A binder for this site has to cover exposed hydrophobic side chains while accommodating the charged groups around them. The target is an acyl carrier protein from Cytophagales, and the site is a mostly helical surface where methionine, isoleucine and leucine lie among lysine, arginine and glutamate.

Target sequence: MKTITNMKKAIGVFRTYGIPLTGKKKQAHFYRELQMDKIFVDGLVYELENELDRVLTDDTATRVETPSELLEELLTA

Starting minibinder, 79 residues: MSEDDIEVEVFSLKNGEKIVLFEVEGVVRGVLVDKNGNILEHDGVSPELLEKFEILRNAKSEKELKELAFKAIVSVFVQ

Predicted structure:
């Protein structure tokens, strides 16, 4: 139950940023395809970390470029 | 409701588990499966759908897992 609960929380945060996680958008590059500024991506990561009570390493936060990559890191302990 | 209203997505985790996520009737629902398709967790999934989801053990890939899940969901909500 905790894994699916965390995924549902993450979906809520992504939706407030206008990113539906079904279909092709989950693989869309934040900067090239979704055309988000780094500041907005940083805000998204920060809100996800707060909602899920997790902290990504700086290397991981810099490396992720798609919603699926970000979710995989946040949902993996 | 129609098949067009059903969206299914699969998210792979680093430990080999996968999340099958779908939204039906305005409610986000899902199952967590192991690498063999056995259900480890579920949320918003009726006993009838859980029974249909036994077919997920037949999936040989993430693409097939998504396709089998869609088929099971349609069989419960569209029929």
């Amino acid at each position: 139950m905790k894994t699916i609960t965390n995924m549902k929380k993450a979906i809520g945060v992504f939706r407030t940023y206008g990113i539906p996680l079904t279909g092709k958008k989950k693989q869309a590059h934040f900067y090239r395809e979704l055309q988000m500024d780094k500041i907005f991506v940083d805000g998204l990561v920060y809100e996800l970390e707060n909602e899920l009570d997790r902290v990504l390493t700086d290397d991981t936060a810099t490396r992720v470029e798609t919603p699926s990559e970000l979710l995989e890191e946040l949902l993996t302990a | 409701m129609s098949e067009d209203d059903i969206e299914v997505e699969v998210f792979s985790l680093k430990n080999g588990e996968k999340i099958v996520l779908f939204e039906v009737e305005g409610v986000v629902r899902g199952v967590l499966v192991d690498k063999n398709g056995n259900i480890l967790e579920h949320d918003g999934v009726s006993p009838e759908l859980l029974e249909k989801f036994e077919i997920l053990r037949n999936a040989k890939s993430e693409k097939e897992l998504k396709e089998l899940a869609f088929k099971a969901i349609v069989s419960v909500f569209v029929q």

Every complex described here is a computed model, and every binding outcome is a prediction rather than a measurement. The binder meets the target mainly through four strands. Each edit is made to the binder that is the current lead, initially the starting design.

Glu41Leu replaces a strand 4 glutamate that rests against target Met1 and hydrogen-bonds to the backbone of target Met1 and Thr3. Predicted binding after this edit is weaker, and it is dropped. The variant cannot be placed reliably on the target, so its contacts are unknown. Leucine's inability to form side-chain hydrogen bonds may contribute.

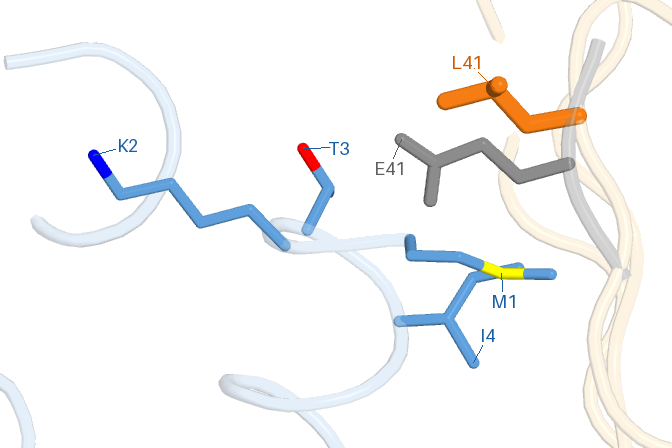
Glu41Leu, with the old side chain in gray, the new one in orange, and target Met1, Lys2, Thr3 and Ile4 in blue. Only one of the repeated predictions is pictured each time, with dashes for its possible hydrogen bonds; the text follows the consensus of the predictions, so the two can differ.

Val28Tyr enlarges a strand 3 residue that touches target Lys8. For this variant, computed affinity stays about level with the current lead, which is retained. The tyrosine reaches target Ile11 and Arg15 and hydrogen-bonds to the arginine, but leaves the lysine, apparently an even trade.

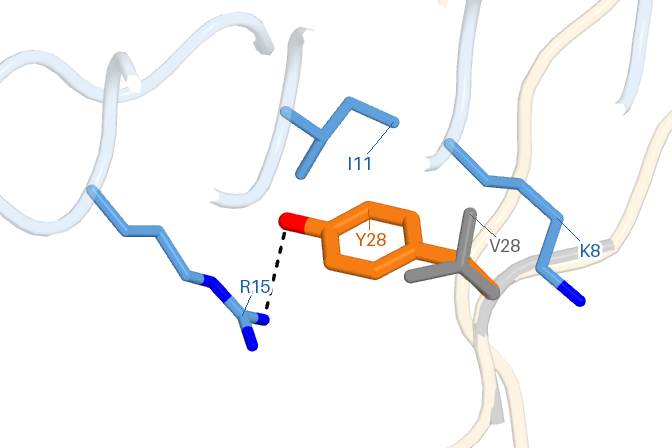
Val28Tyr beside target Lys8, Ile11 and Arg15.

His42Phe + Asp43Ser alters strand 4, where the histidine only grazes target Met1 and Ile4, while the aspartate contacts both and forms a salt bridge with target Lys8. With these edits, the binder is expected to bind about equally well, and neither is kept. The phenylalanine stays peripheral. The serine hydrogen-bonds to the same lysine, which may partly replace the salt bridge.

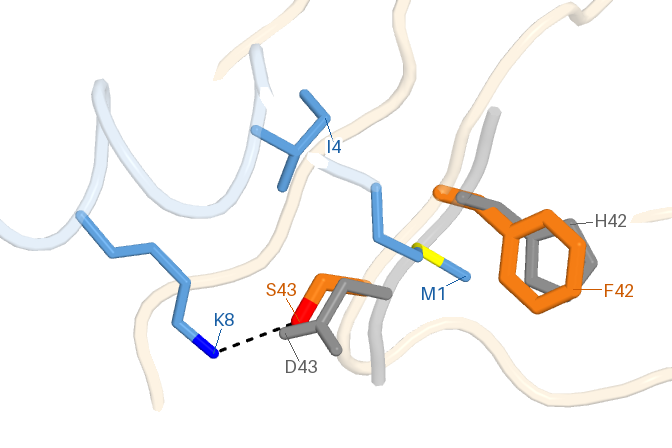
His42Phe + Asp43Ser with target Met1, Ile4 and Lys8.

Leu32Phe + Glu62Val changes a strand 3 leucine lying against target Thr3 and Ile4, and a helix 2 glutamate just within reach of target Lys26. The model leaves the interface about as strong as before, so the current lead stands. The valine makes no lasting contact, and the ring meets the same partners as the leucine, suggesting that extra bulk finds little more to cover.

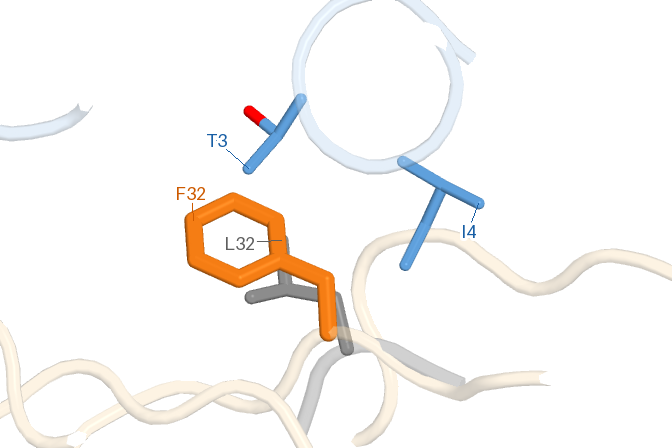
Leu32Phe next to target Thr3 and Ile4.

Leu13Asn + Glu41Phe replaces a strand 1 leucine that brushes target Thr3, Glu72, Leu75 and Thr76, along with the glutamate bonded to the target's N-terminal backbone. Predicted binding after the pair is far weaker, and it is discarded. No reliable complex emerges. Losing the glutamate's hydrogen bonds and losing the leucine's nonpolar surface could both matter.

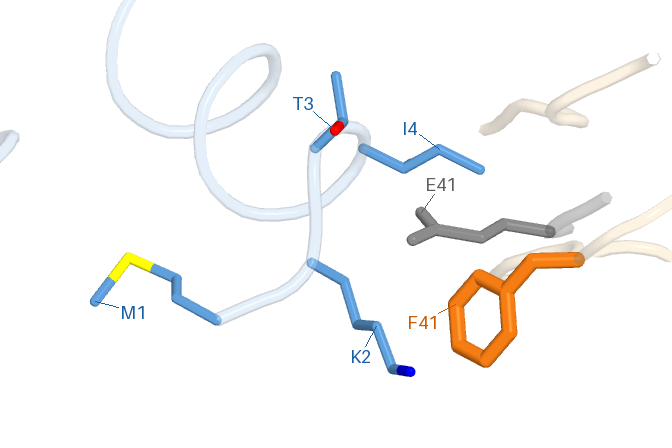
Glu41Phe with target Met1, Lys2, Thr3 and Ile4.

Glu9Gln neutralizes a strand 1 residue that contacts target Thr22 and forms a salt bridge with target Lys26. Modeled affinity stays roughly level, and the glutamate is retained. Glutamine still touches the threonine and hydrogen-bonds to the lysine, so a neutral polar partner seems sufficient here.

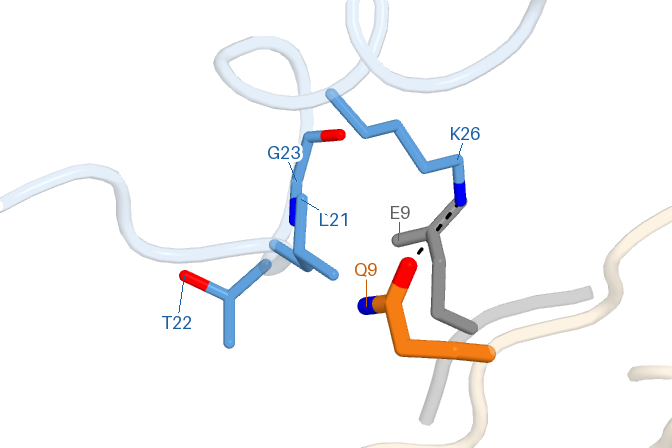
Glu9Gln among target Leu21, Thr22, Gly23 and Lys26.

Glu23Gln + Val28Asn changes the strand 2 salt-bridge partner of target Arg15 and the valine against target Lys8. If both edits are made, the binder is predicted to bind about as well, and the current lead stays. The glutamine has no persistent partner, while the asparagine contacts target Ile11. The salt bridge looks dispensable, although new contacts from binder Ser12 and Leu13 to target Glu72 may mask a cost.

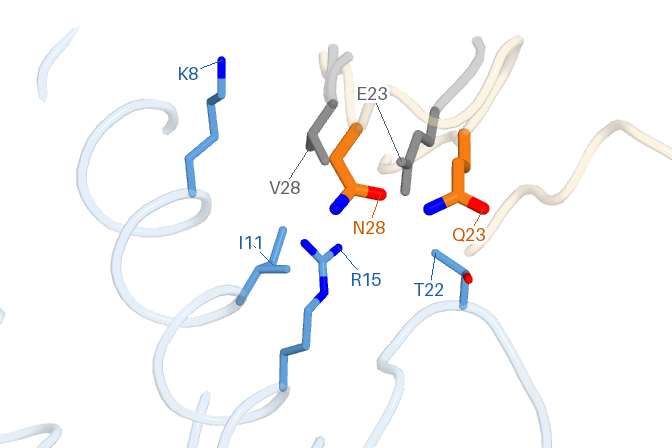
Glu23Gln + Val28Asn with target Lys8, Ile11, Arg15 and Thr22.

Phe11Tyr + Glu41Met adds a hydroxyl to the strand 1 ring seated among target Met7, Leu21, Lys26 and Leu71, and replaces the glutamate at the target's N-terminus. The model says the pair weakens the interface, so it is dropped. The tyrosine hydrogen-bonds to the backbone of target Leu21 and adds contacts with target Ser68 and Glu72. The methionine touches target Met1 without the glutamate's hydrogen bonds. That loss may outweigh the ring's gains, but the tyrosine is not tested alone.

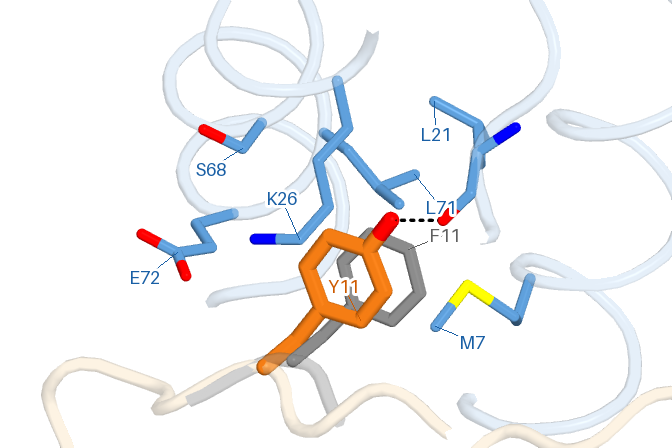
Phe11Tyr among target Met7, Leu21, Lys26, Ser68, Leu71 and Glu72.

Val28Ile + Glu41Arg enlarges the valine beside target Lys8 and reverses the charge facing target Met1 and Thr3. Computed binding after these edits is about the same, and neither is carried forward. The isoleucine keeps the lysine contact and adds a hydrogen bond through its own backbone, while the arginine only rests on target Met1. The glutamate's hydrogen bonds can therefore be lost without a net penalty, perhaps because the isoleucine compensates.

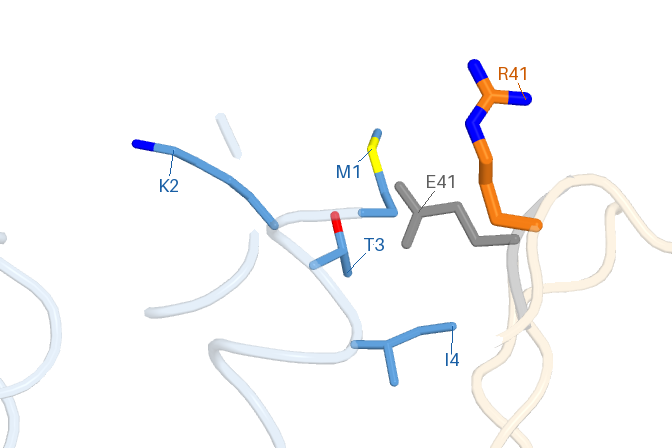
Glu41Arg with target Met1, Lys2, Thr3 and Ile4.

Met1Asn changes the binder's own first residue, in a loop with no sustained target contact. For this variant, predicted affinity rises, and it becomes the current lead. The asparagine makes no sustained contact either. Elsewhere, the backbone of binder Lys14 gains hydrogen bonds to target Glu72 and Thr76, and binder Glu7 lets go of target Thr22. Contacts at the edited position do not explain the gain.

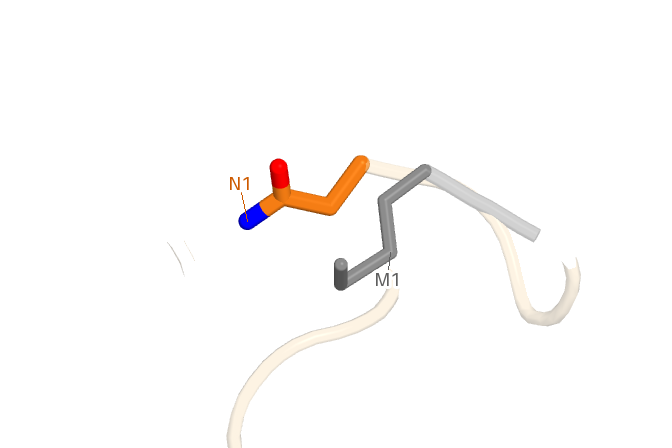
Met1Asn on the binder, with no target residue near enough to draw.

Val10Arg alters a strand 1 residue whose backbone hydrogen-bonds to target Lys26. With this edit, the binder is expected to bind far worse, so the valine stays. The arginine scarcely contacts the lysine, and that hydrogen bond disappears, as do those from the backbone of binder Lys14. A long cation near a target lysine may unsettle the whole strand.

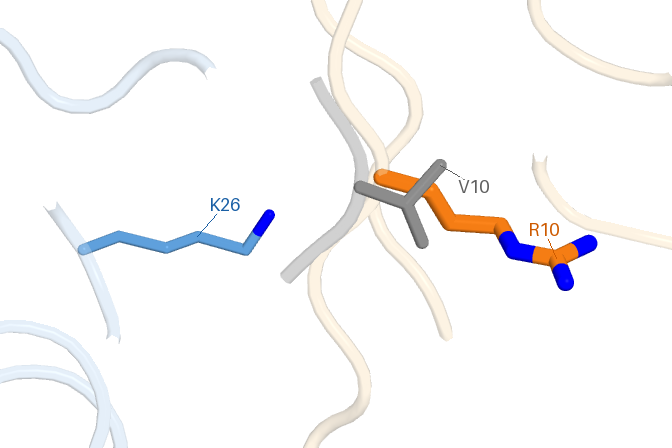
Val10Arg near target Lys26.

Lys14Gly removes a loop side chain that forms a salt bridge with target Glu73, at a position that also meets target Glu72 and Thr76 through packing and backbone hydrogen bonds. In the model this weakens the interface, and the lysine is kept. Glycine retains only a faint contact with target Thr76. Lost charge pairing and a more flexible loop are both plausible causes.

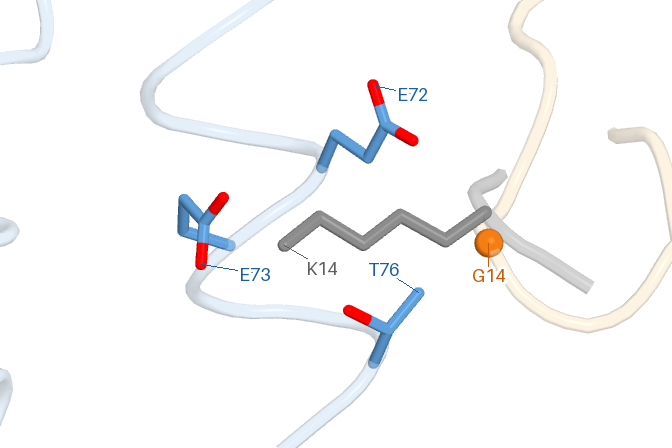
Lys14Gly with target Glu72, Glu73 and Thr76.

Val28Glu + Val31Asn makes two strand 3 positions polar, the first touching target Lys8 and the second skimming target Ile4. Predicted binding after the pair is weaker, and the current lead is unchanged. The glutamate contacts target Ile11 and forms a salt bridge with target Arg15, while the asparagine remains marginal. Desolvating a charge beside isoleucine may cost more than the bridge returns, or asparagine may support the strand less well than valine.

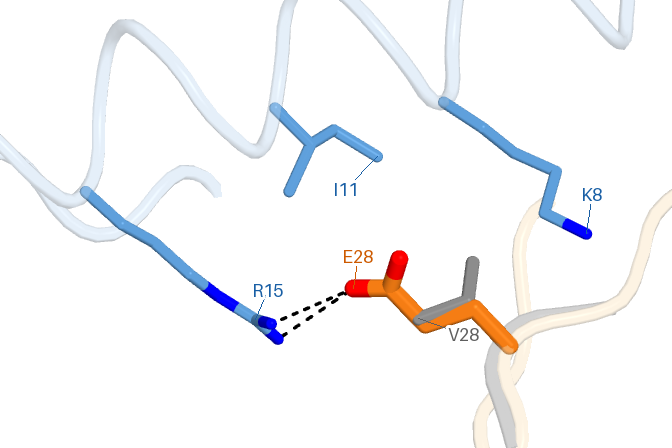
Val28Glu beside target Lys8, Ile11 and Arg15.

Leu21Val + Val28Leu shortens a strand 2 residue lying on target Met7 and Ile11 and lengthens the one against target Lys8. Computed affinity relative to the current lead rises, and both edits are carried forward. Binder Val21 keeps only target Ile11, while binder Leu28 spans target Lys8 and Ile11. The pair may fit around that isoleucine better, though neither edit can be credited alone.

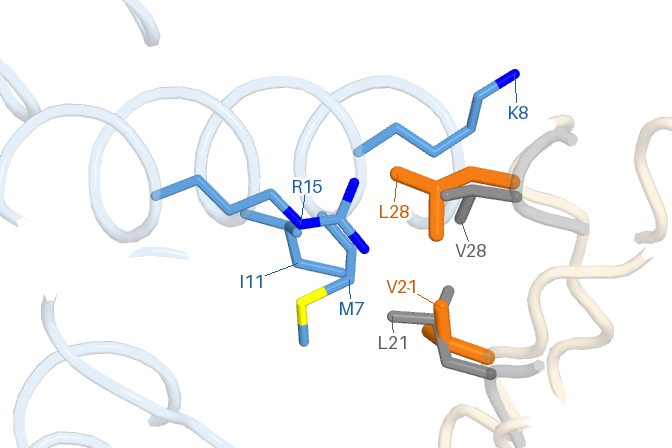
Leu21Val + Val28Leu with target Met7, Lys8, Ile11 and Arg15.

Ile19Val + Val21Arg edits strand 2, where the isoleucine touches target Thr3 and Met7 and the valine touches target Ile11. If these edits are made, the binder is predicted to bind better, and this design becomes the current lead. Binder Val19 now meets target Ile4 and Met7, and binder Arg21 covers target Met7 and Ile11 despite the nearby positive charge of target Arg15. Binder Phe11 shifts from target Met7 and Lys26 to target Ser68 and Glu72. The arginine's long aliphatic stem may supply useful packing, but its share cannot be separated from the valine's.

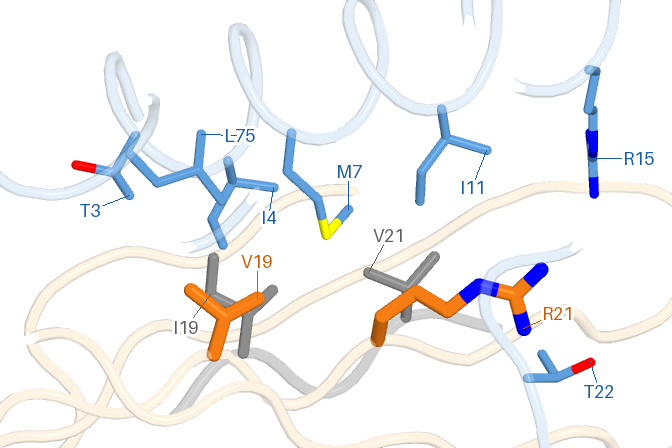
Ile19Val + Val21Arg with target residues including Thr3, Ile4, Met7, Ile11 and Arg15.

Leu13Gln + Arg29Phe replaces a leucine now settled against target Glu72 and Leu75, and a strand 3 arginine that hardly reaches target Met7. The model says the pair greatly weakens the interface, and it is rejected. The glutamine touches target Leu75 and bonds to its backbone, and the ring only grazes target Met7 and Lys8. Binder Lys14 and Asn15 both lose contacts with target Thr76. A polar residue at binder position 13 may displace this loop, although the second edit could also be responsible.

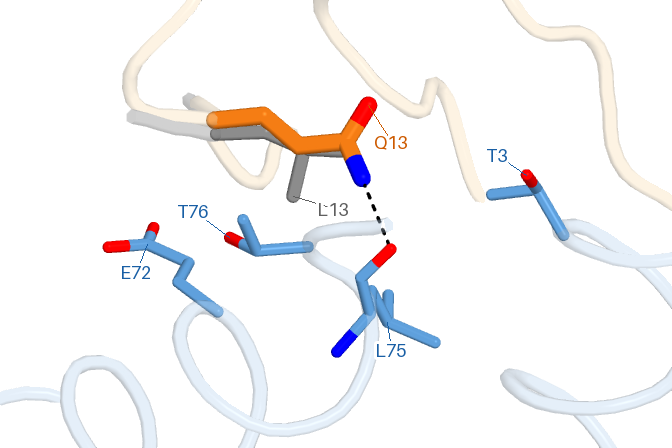
Leu13Gln among target Thr3, Glu72, Leu75 and Thr76.

Leu28Gln + Asp43Leu changes the leucine spanning target Lys8 and Ile11, and the aspartate that pairs with that lysine and touches target Met1 and Ile4. Modeled binding after these edits is weaker, so neither is kept. The glutamine retains only the lysine, and the new leucine lies against target Ile4 and Lys8 with no salt bridge. Giving up nonpolar cover and charge pairing together is a likely cost, and binder Glu62 also loses its bridge to target Lys26.

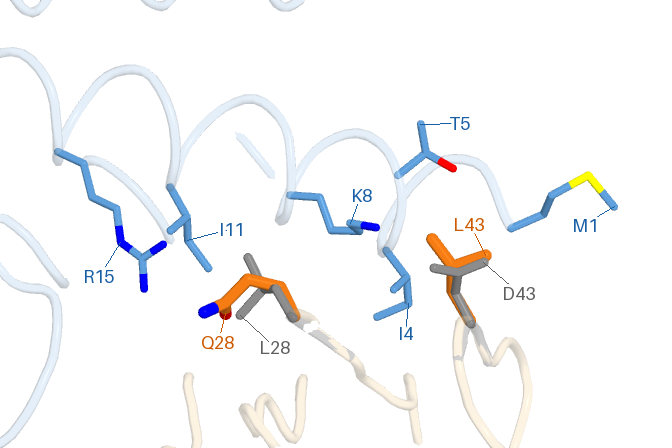
Leu28Gln + Asp43Leu with target residues including Met1, Ile4, Lys8 and Ile11.

Val31Trp + Glu41Gln enlarges a valine at the fringe of target Ile4 and neutralizes the glutamate, which now hydrogen-bonds to the target backbone from Met1 through Ile4 and to the side chain of target Thr3. Predicted affinity falls steeply, and the current lead stands. The binder docks differently, with the glutamine bonded to target Asp37 and resting on target Ile39, which the tryptophan just brushes. Added bulk, poorer pairing with the start of the target helix, or both may disfavor the original placement.

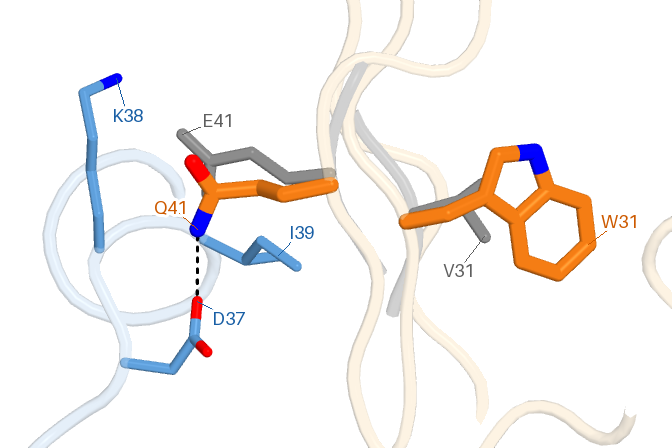
Val31Trp + Glu41Gln near target Asp37, Lys38 and Ile39, with the old binder laid onto the new pose.

Val10Ala + Glu23Asp shortens the residue whose backbone bonds to target Lys26 and the acid paired with target Arg15. With both edits, the binder is expected to bind about equally well, and the current lead is retained. Both interactions survive, probably because alanine offers the same backbone and aspartate the same charge.

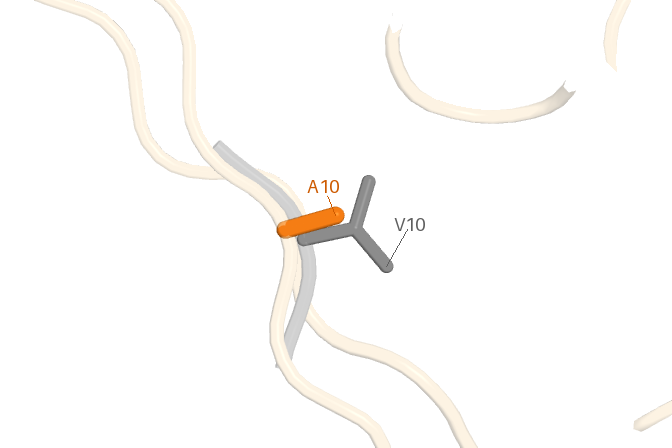
Val10Ala, with no target residue close enough to draw.

The best design overall is the one produced by Ile19Val + Val21Arg. Relative to the start it carries Met1Asn + Ile19Val + Leu21Arg + Val28Leu, and it is predicted to bind far better, with a confidently modeled interface.

Its sequence: NSEDDIEVEVFSLKNGEKVVRFEVEGVLRGVLVDKNGNILEHDGVSPELLEKFEILRNAKSEKELKELAFKAIVSVFVQ

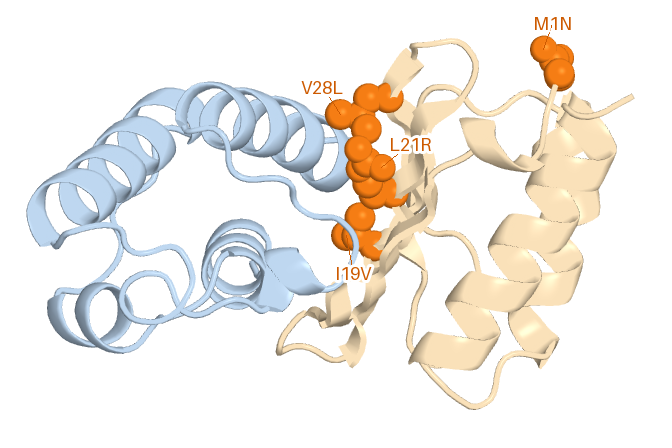
The whole final complex, with the target in pale blue, the binder in pale orange, and side chains that differ from the start as orange spheres.

The predictions favor a binder that covers target Ile4, Met7 and Ile11 with aliphatic surface, supplied here by binder Val19, Leu28, Leu32 and the stem of Arg21. Fit seems to count for more than size, since designs with aromatics at binder position 28 or 32 gain nothing. Alongside, binder Phe11 lies on target Leu21 and Leu71, and binder Leu13 on target Leu75. Position 13 is best kept nonpolar, as both paired designs that make it polar fare far worse.

Around that center, the models favor lysine at binder position 14, facing target Glu73, and glutamate at 41, facing the target's N-terminal backbone. Every design that replaces this glutamate loses ground except the one combining arginine with Val28Ile. Binder positions 9, 23 and 43 face target Lys26, Arg15 and Lys8 respectively and accept either acids or neutral polar side chains. Position 10 suits a small residue that preserves its backbone hydrogen bond, and asparagine is favored at the binder's first position for reasons that remain unclear.

The predictions argue against arginine at binder position 10, glycine at 14 and hydrophobic residues at 41. On the less certain evidence of paired edits, they also discourage replacing binder Val31 or Arg29, and giving up binder Leu28 and Asp43 together.